# Side-chain substitutions in a minibinder against a Borreliaceae protein

The target is a cytosolic protein from Borreliaceae, or possibly one domain of it. Its binding site spans helices, strands and loops, mixing hydrophobic side chains with polar and charged ones.

Target sequence: MILISFNLNEERLSKSIDLSLSTRDLLIDIFYSGEQNFIENMNKKFSLVLLDLKPIYSSLVPAFMLNGRNIITVEGLKNTTFYETLIKVLLENDFGFCTNCFSSNVLLFYYLLKRKVIIRTDILGYYNTLKCHCLDVNTFLELYLQLEELERK

Starting binder sequence: GEEEFIEKNKNFFLGVVEEAIEAKGGSLTDEEYQEVADKLLEIDLEDNEAFLRGEDAIDAQDRAADKYEELAKEVRAN

The two are predicted to dock like this:
Amino acid sequence: MILISFNLNEERLSKSIDLSLSTRDLLIDIFYSGEQNFIENMNKKFSLVLLDLKPIYSSLVPAFMLNGRNIITVEGLKNTTFYETLIKVLLENDFGFCTNCFSSNVLLFYYLLKRKVIIRTDILGYYNTLKCHCLDVNTFLELYLQLEELERK
Amino acid sequence: GEEEFIEKNKNFFLGVVEEAIEAKGGSLTDEEYQEVADKLLEIDLEDNEAFLRGEDAIDAQDRAADKYEELAKEVRAN
Repeated sequence: MILISFNLNEERLSKSIDLSLSTRDLLIDIFYSGEQNFIENMNKKFSLVLLDLKPIYSSLVPAFMLNGRNIITVEGLKNTTFYETLIKVLLENDFGFCTNCFSSNVLLFYYLLKRKVIIRTDILGYYNTLKCHCLDVNTFLELYLQLEELERK
Repeated sequence: GEEEFIEKNKNFFLGVVEEAIEAKGGSLTDEEYQEVADKLLEIDLEDNEAFLRGEDAIDAQDRAADKYEELAKEVRAN
């Protein structure tokens, strides 16, 4: 067991954890303990989170690596102007993600915006990895470019 | 499948930590744990980004295994 301290959605947490614990398992434990209102889809083993603003698959990163670092989940974005703008774009296009794709797409949009990615081939490269069944790549690109335009003002 | 891929990845990380513990006589200080963790995460972030951009997961994991093995050798040598 080792002690780690990290930020989850801007809330500082300290946890004593086993070295074999994954980030995904830690986040699930936090959700069940009620320490943060975490309503992520826990059925998907390859779900994205942002670790120091970089997308990672939470099942592939041991939790002991989180010490001194920052994790953002989709729950941490729900009270942001980014999220309000994204919801507006989705509604204006009559689009809704399925529950399996929602968090990863939201976090990817956020990541791409923070990186100021505007080159189509770069955007499409990230999309192709998501394997999203509810959203074709052209719709993803159009939604992202509408979002990017609005965030640029 | 997915469970085997996740387990194999975990075993690479634990293998490096076990080598570091052995090289330091059976325990690590907090600073030694953090140093190993930072080096492992650097490898993992590079491979996560390659995987996210469309590299085959098995190929990415195999390349990561080489990086973890090299790190284990470095830790054992110190």

The 78-residue binder met this site mainly through two helices. All structures and binding effects described here were computed, not measured. Each round altered the baseline, meaning the best design so far, and was judged against it.

## Contacts along the two helices

Round 1 put aspartate in place of Glu2 and methionine in place of Ile6. Both original residues touched target Phe46, and Ile6 also met target Lys45, Ser59 and Leu60. This binder was predicted to bind less avidly than the baseline. No reliable binding pose emerged, and the two effects could not be separated.

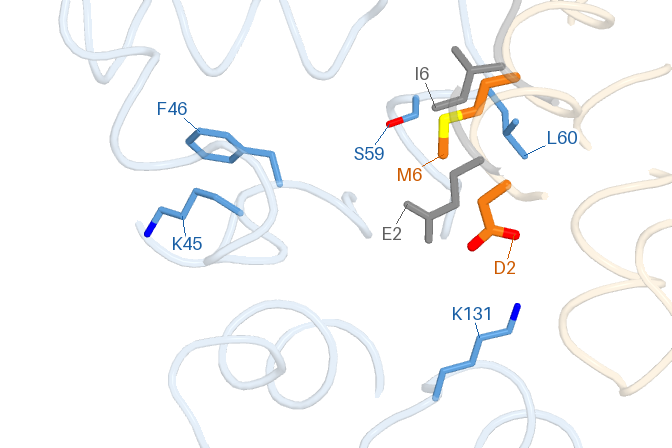
Aspartate for Glu2 and methionine for Ile6 near target Lys45, Phe46 and Leu60, with old side chains gray, new ones orange and target residues blue. Here and below, any dashes link polar atoms that lie close in one sampled model; some don't hold up in repeat predictions, and the text doesn't count them.

Round 2 put glutamine in place of Leu45, which grazed target Lys54 and Ile56. Predicted affinity was lower than the baseline's. The variant could not be placed with confidence, but an amide may have suited this partly nonpolar patch poorly.

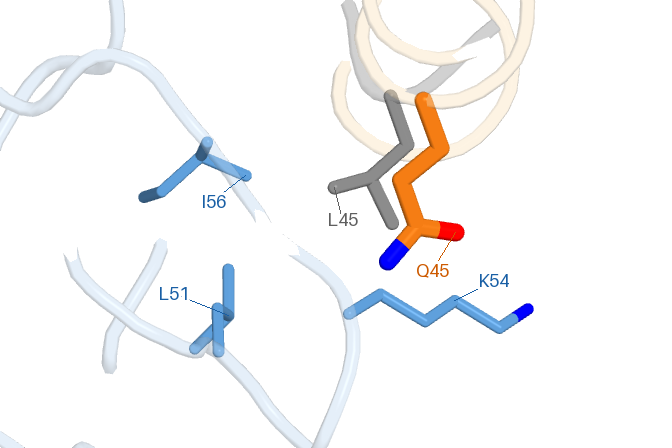
Glutamine for Leu45, near target Leu51, Lys54 and Ile56.

## The end of helix 2 and the start of helix 1

Round 3 put asparagine in place of Leu52, which rested against target Pro55, Tyr57 and Tyr126 while its backbone hydrogen-bonded to target Thr129. Modelling placed the variant below the baseline. Its pose was uncertain; a polar side chain probably gave up packing against those rings.

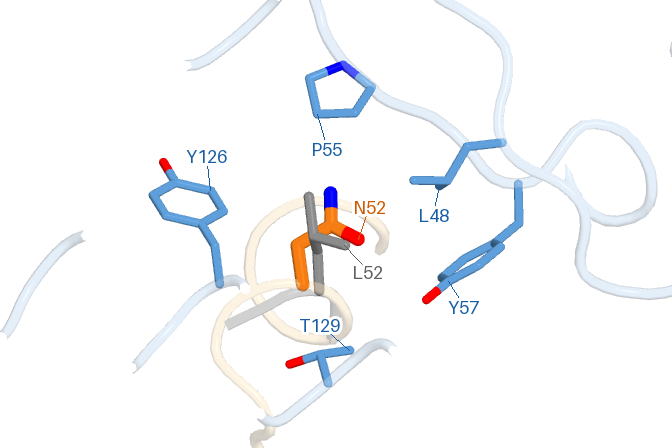
Asparagine for Leu52, overlaid on the baseline pose near target Pro55, Tyr57 and Tyr126.

Round 4 offered the same three rings methionine in place of Leu52. This binder was expected to bind less avidly than the baseline. Its contacts were unresolved, but the result suggested that hydrophobicity alone was insufficient.

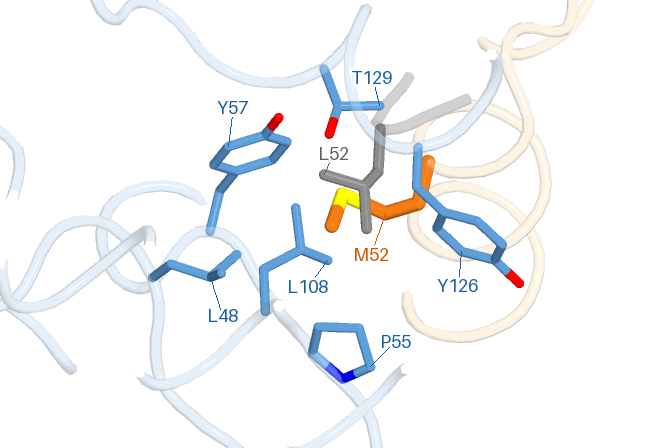
Methionine for Leu52, near target Pro55, Tyr57 and Tyr126.

Round 5 tried histidine in place of Leu52 in that pocket. Computed affinity was lower than the baseline's. No dependable pose was found, perhaps because a flat, polar ring could not reproduce leucine's fit.

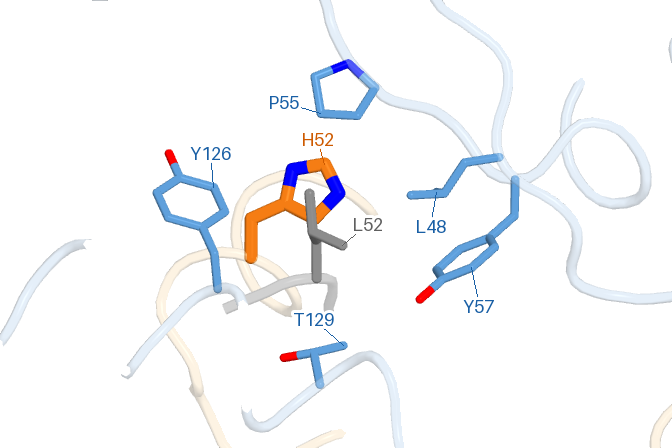
Histidine for Leu52, overlaid on the baseline pose near target Pro55, Tyr57 and Tyr126.

Round 6 combined isoleucine in place of Leu52 with histidine in place of Leu14, which touched target Leu19 and Ser20. The prediction ranked the pair below the baseline. The binding geometry was unclear, and either altered branching at 52 or added polarity at 14 could have been responsible.

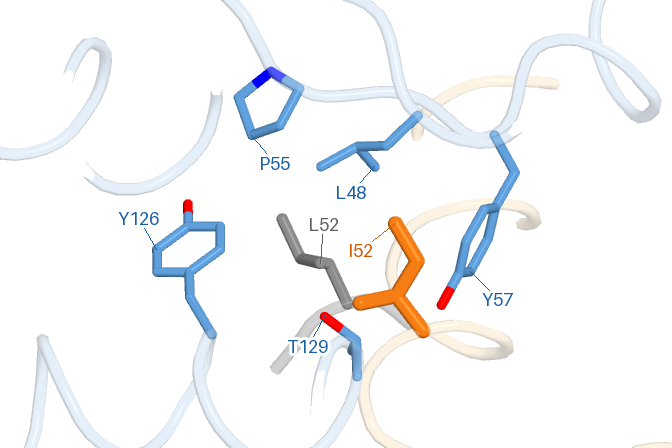
Isoleucine for Leu52, near target Pro55, Tyr57 and Tyr126.

Round 7 put valine in place of Glu2, which lay against target Phe46. This binder was predicted to bind less avidly than the baseline. Its placement was unreliable. Valine, like aspartate, is shorter and less helix-favoring than glutamate, which may have mattered.

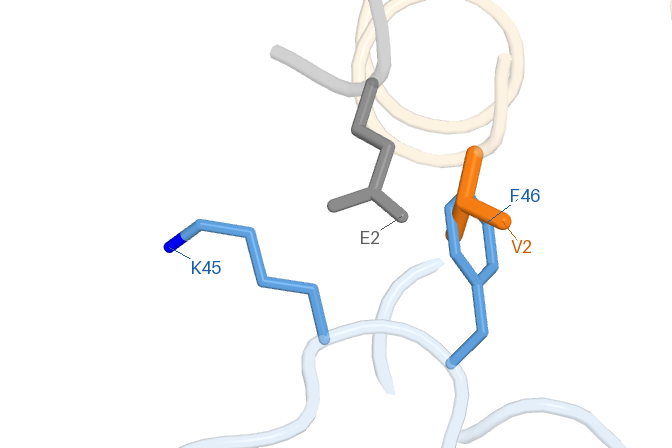
Valine for Glu2, overlaid on the baseline pose near target Lys45 and Phe46.

Round 8 paired glutamine in place of Leu52 with alanine in place of Asn48, which touched target Ile56 and hydrogen-bonded to the backbone of target Tyr57. Predicted affinity was lower, so the starting design remained the baseline. No trustworthy pose showed whether losing the amide or the leucine mattered more.

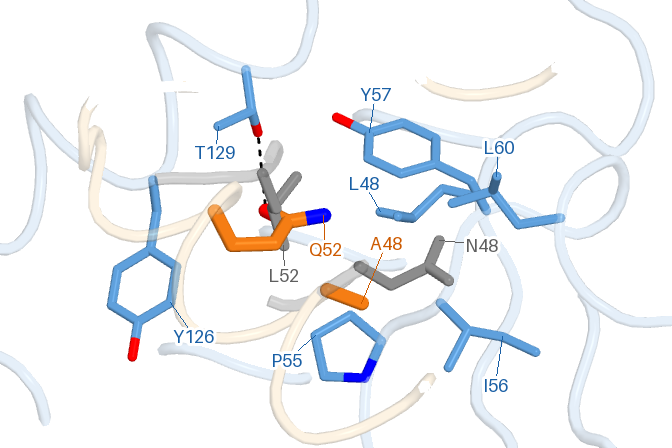
Alanine for Asn48 and glutamine for Leu52, near target Ile56, Tyr57 and Tyr126.

## The middle of the helices

Round 9 put glutamine in place of Phe13, which contacted target Pro62 and Met65. Modelling placed the variant above the baseline, and it was carried forward. Gln13 kept both contacts and added a hydrogen bond to the backbone of target Leu60, a plausible source of the gain. Elsewhere, binder Asp44 reached target Met65, and binder Leu52 reached target Leu130.

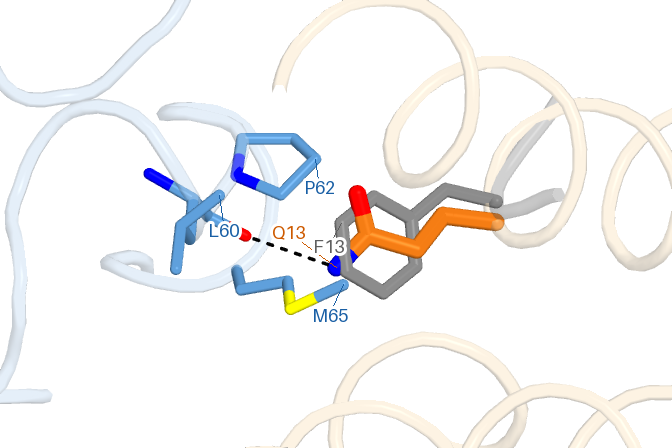
Glutamine for Phe13, near target Leu60, Pro62 and Met65.

Round 10 put arginine in place of Leu40, which sat against target Phe64 and Met65. This binder was expected to bind far less avidly than the new baseline. It had no convincing pose, probably because burying a charge against nonpolar groups is costly.

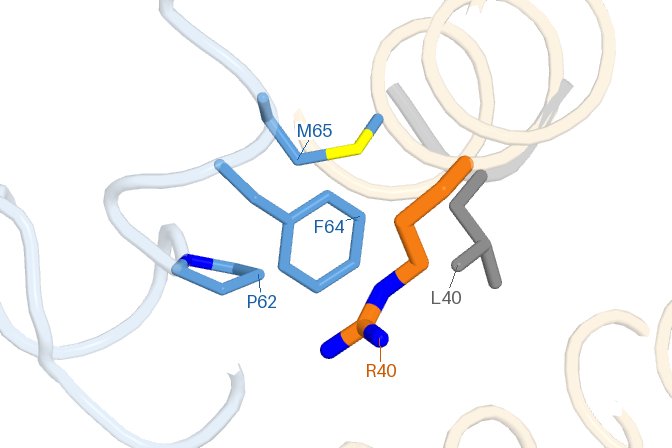
Arginine for Leu40, near target Pro62, Phe64 and Met65.

Round 11 put leucine in place of Gln13, the partner of target Leu60, and aspartate in place of Arg53, which touched target Tyr126. Computed affinity was lower than the baseline's. Leu13 still met target Pro62 and Met65 but lacked the hydrogen bond, while Asp53 only brushed target Thr129. Binder Leu52 and Gly54 also lost their backbone bonds to Thr129. Either substitution could have contributed.

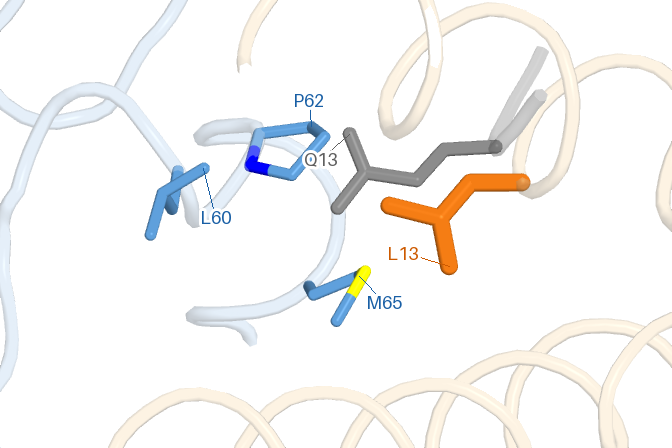
Leucine for Gln13, near target Leu60, Pro62 and Met65.

Round 12 put isoleucine in place of Ala37, which adjoined target Phe64 and Met65. The prediction ranked it below the baseline. Ile37 kept both neighbors, but binder Gln13 lost its hydrogen bond, and binder Leu14 and Asp44 each lost packing. The extra bulk may have nudged the helices out of position.

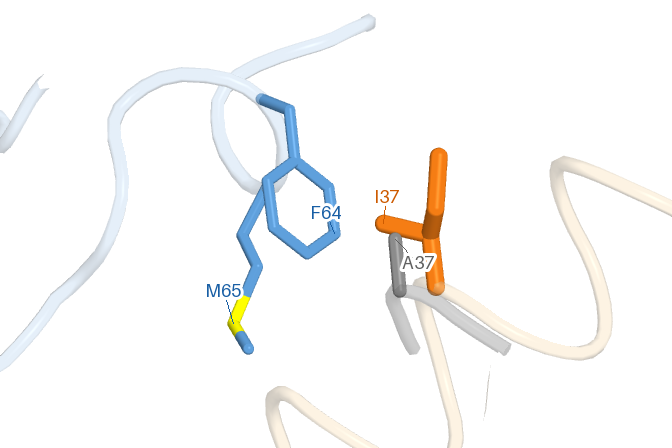
Isoleucine for Ala37, near target Phe64 and Met65.

Round 13 put arginine in place of Glu18, which had no lasting contact with the target. This binder was predicted to bind about as avidly as the baseline and was not kept. Arg18 found no steady partner either, which likely explained why reversing the charge mattered little.

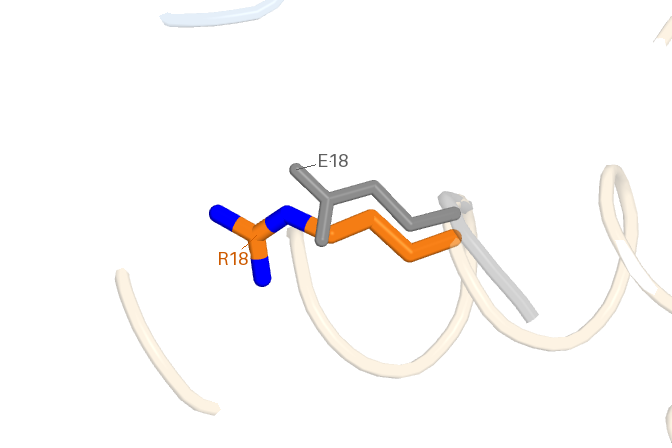
Arginine for Glu18, with no target residue close enough to draw.

## Packing against the target's strands and loops

Round 14 put leucine in place of Phe51, which leaned on target Tyr57 and hydrogen-bonded through its backbone to target Thr129. Predicted affinity was far higher, and this variant became the baseline. Binder Leu51 kept the Tyr57 contact, though not the bond. Binder Asn48 now also packed against Tyr57, and binder Leu52 exchanged target Leu130 for target Leu48 and Leu108. The smaller side chain may have let its neighbors settle deeper.

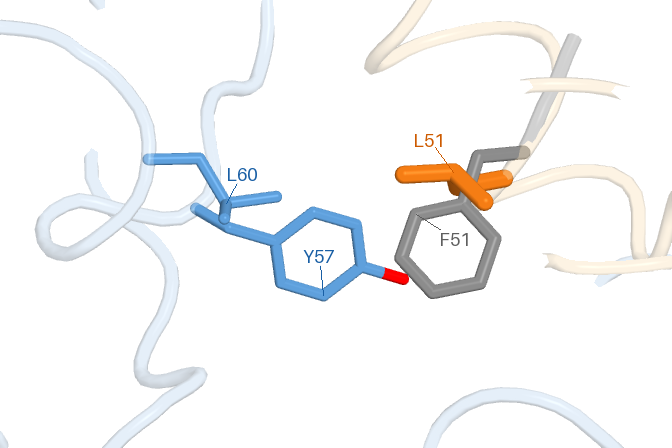
Leucine for Phe51, near target Tyr57 and Leu60.

Round 15 put phenylalanine in place of Val17, which touched target Phe64, and tryptophan in place of Leu41, which touched target Leu51, Met65 and Arg69. Modelling placed the pair far below the baseline. No reliable complex emerged; one or both rings probably overcrowded the interface.

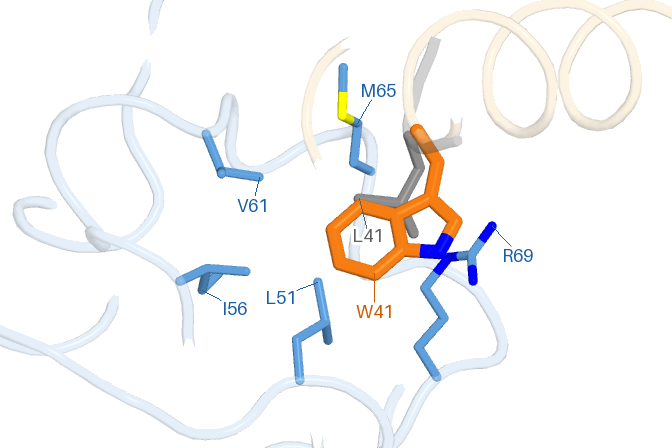
Tryptophan for Leu41, near target Leu51, Met65 and Arg69.

Round 16 put lysine in place of Ala37, beside target Phe64. This binder was expected to bind far less avidly than the baseline. Its pose was unresolved. Together with the isoleucine result, this suggested a tight space, with buried charge adding a further penalty.

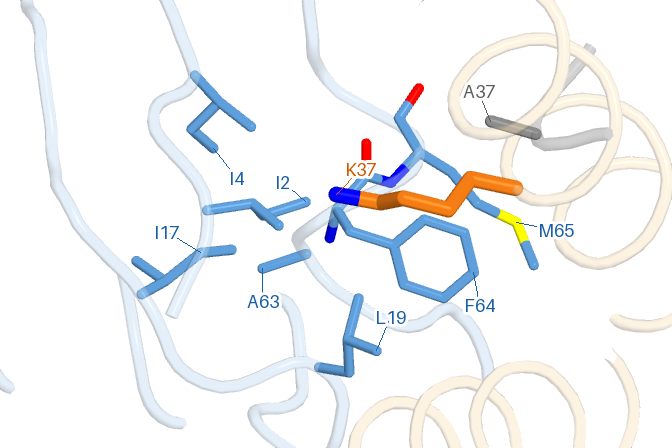
Lysine for Ala37, overlaid on the baseline pose near target Leu19, Phe64 and Met65.

Round 17 put phenylalanine in place of both Leu14, which contacted target Leu19 and Ser20, and Asp38, which formed a salt bridge with target Arg69. Computed affinity was lower than the baseline's. Phe14 met target Leu19, Pro62 and Phe64, whereas Phe38 scarcely reached Arg69. Binder Leu40 lost Phe64, and binder Gln34 lost its bond to the backbone of target Asn67. These losses and the missing salt bridge may have outweighed the gains, which included a hydrogen bond from binder Asn9 to target Leu60.

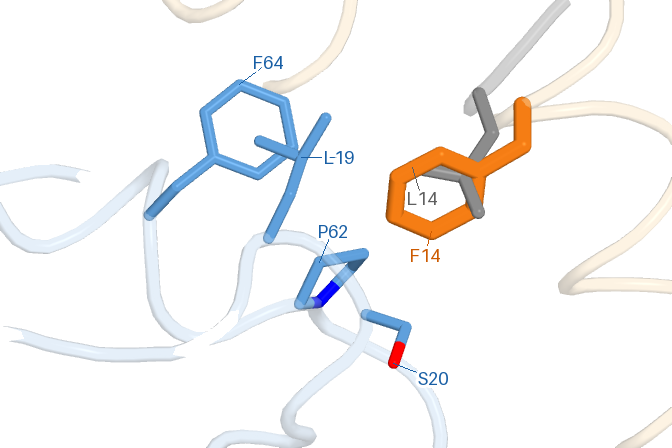
Phenylalanine for Leu14, near target Leu19, Ser20, Pro62 and Phe64.

Round 18 put phenylalanine in place of both Tyr33, which touched target Ile2 and Leu19, and Leu45, which touched target Lys54. The prediction ranked the pair above the baseline, and both were kept. The old contacts persisted, while Phe33 added target Phe64 and Phe45 added target Leu51 and Ile56. Broader hydrophobic packing probably helped, although neither substitution was tested alone.

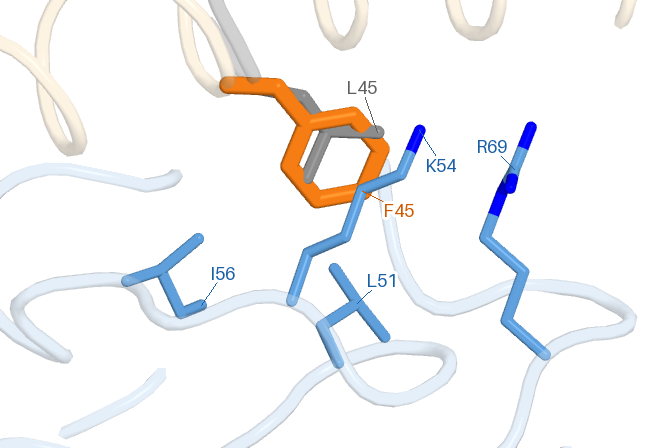
Phenylalanine for Leu45, near target Leu51, Lys54 and Ile56.

## The whole interface

The best design carried Gln13, Phe33, Phe45 and Leu51. It was predicted to bind far better than the starting design, through a confidently modelled interface.

Final binder sequence: GEEEFIEKNKNFQLGVVEEAIEAKGGSLTDEEFQEVADKLLEIDFEDNEALLRGEDAIDAQDRAADKYEELAKEVRAN

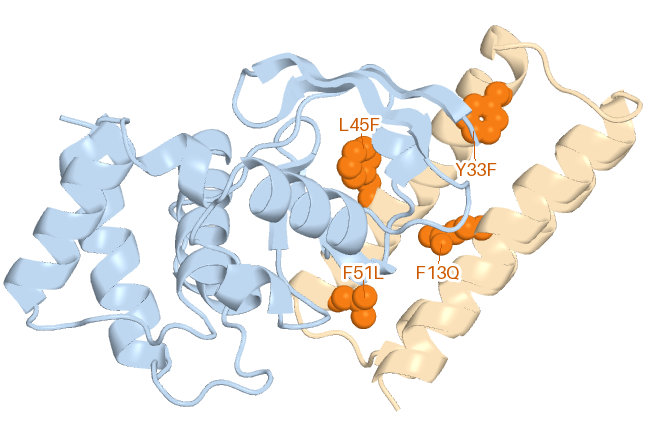
The final complex, with the target pale blue, the binder pale orange and side chains that differ from the start as orange spheres.

The predictions favored a closely fitted nonpolar center, with binder Val17, Ala37, Leu40 and Leu41 covering target Phe64 and Met65, flanked by phenylalanines at 33 and 45 as a pair. Near target Tyr57 and Tyr126, they preferred leucine at both binder positions 51 and 52. Binder Glu2, Phe5 and Ile6 covered target Phe46.

The favored polar residues had definite partners. Binder Gln13, Gln34 and Asn48 hydrogen-bonded to the target backbone, and binder Glu3, Asp38 and Glu49 paired with target Lys45, Arg69 and Arg115, respectively.

The predictions argued most strongly against long, positively charged side chains at binder positions 37 and 40, and against large rings at 17 and 41 together. They also disfavored extra bulk at 37, glutamine at 45 and every variant that replaced Glu2 or Leu52.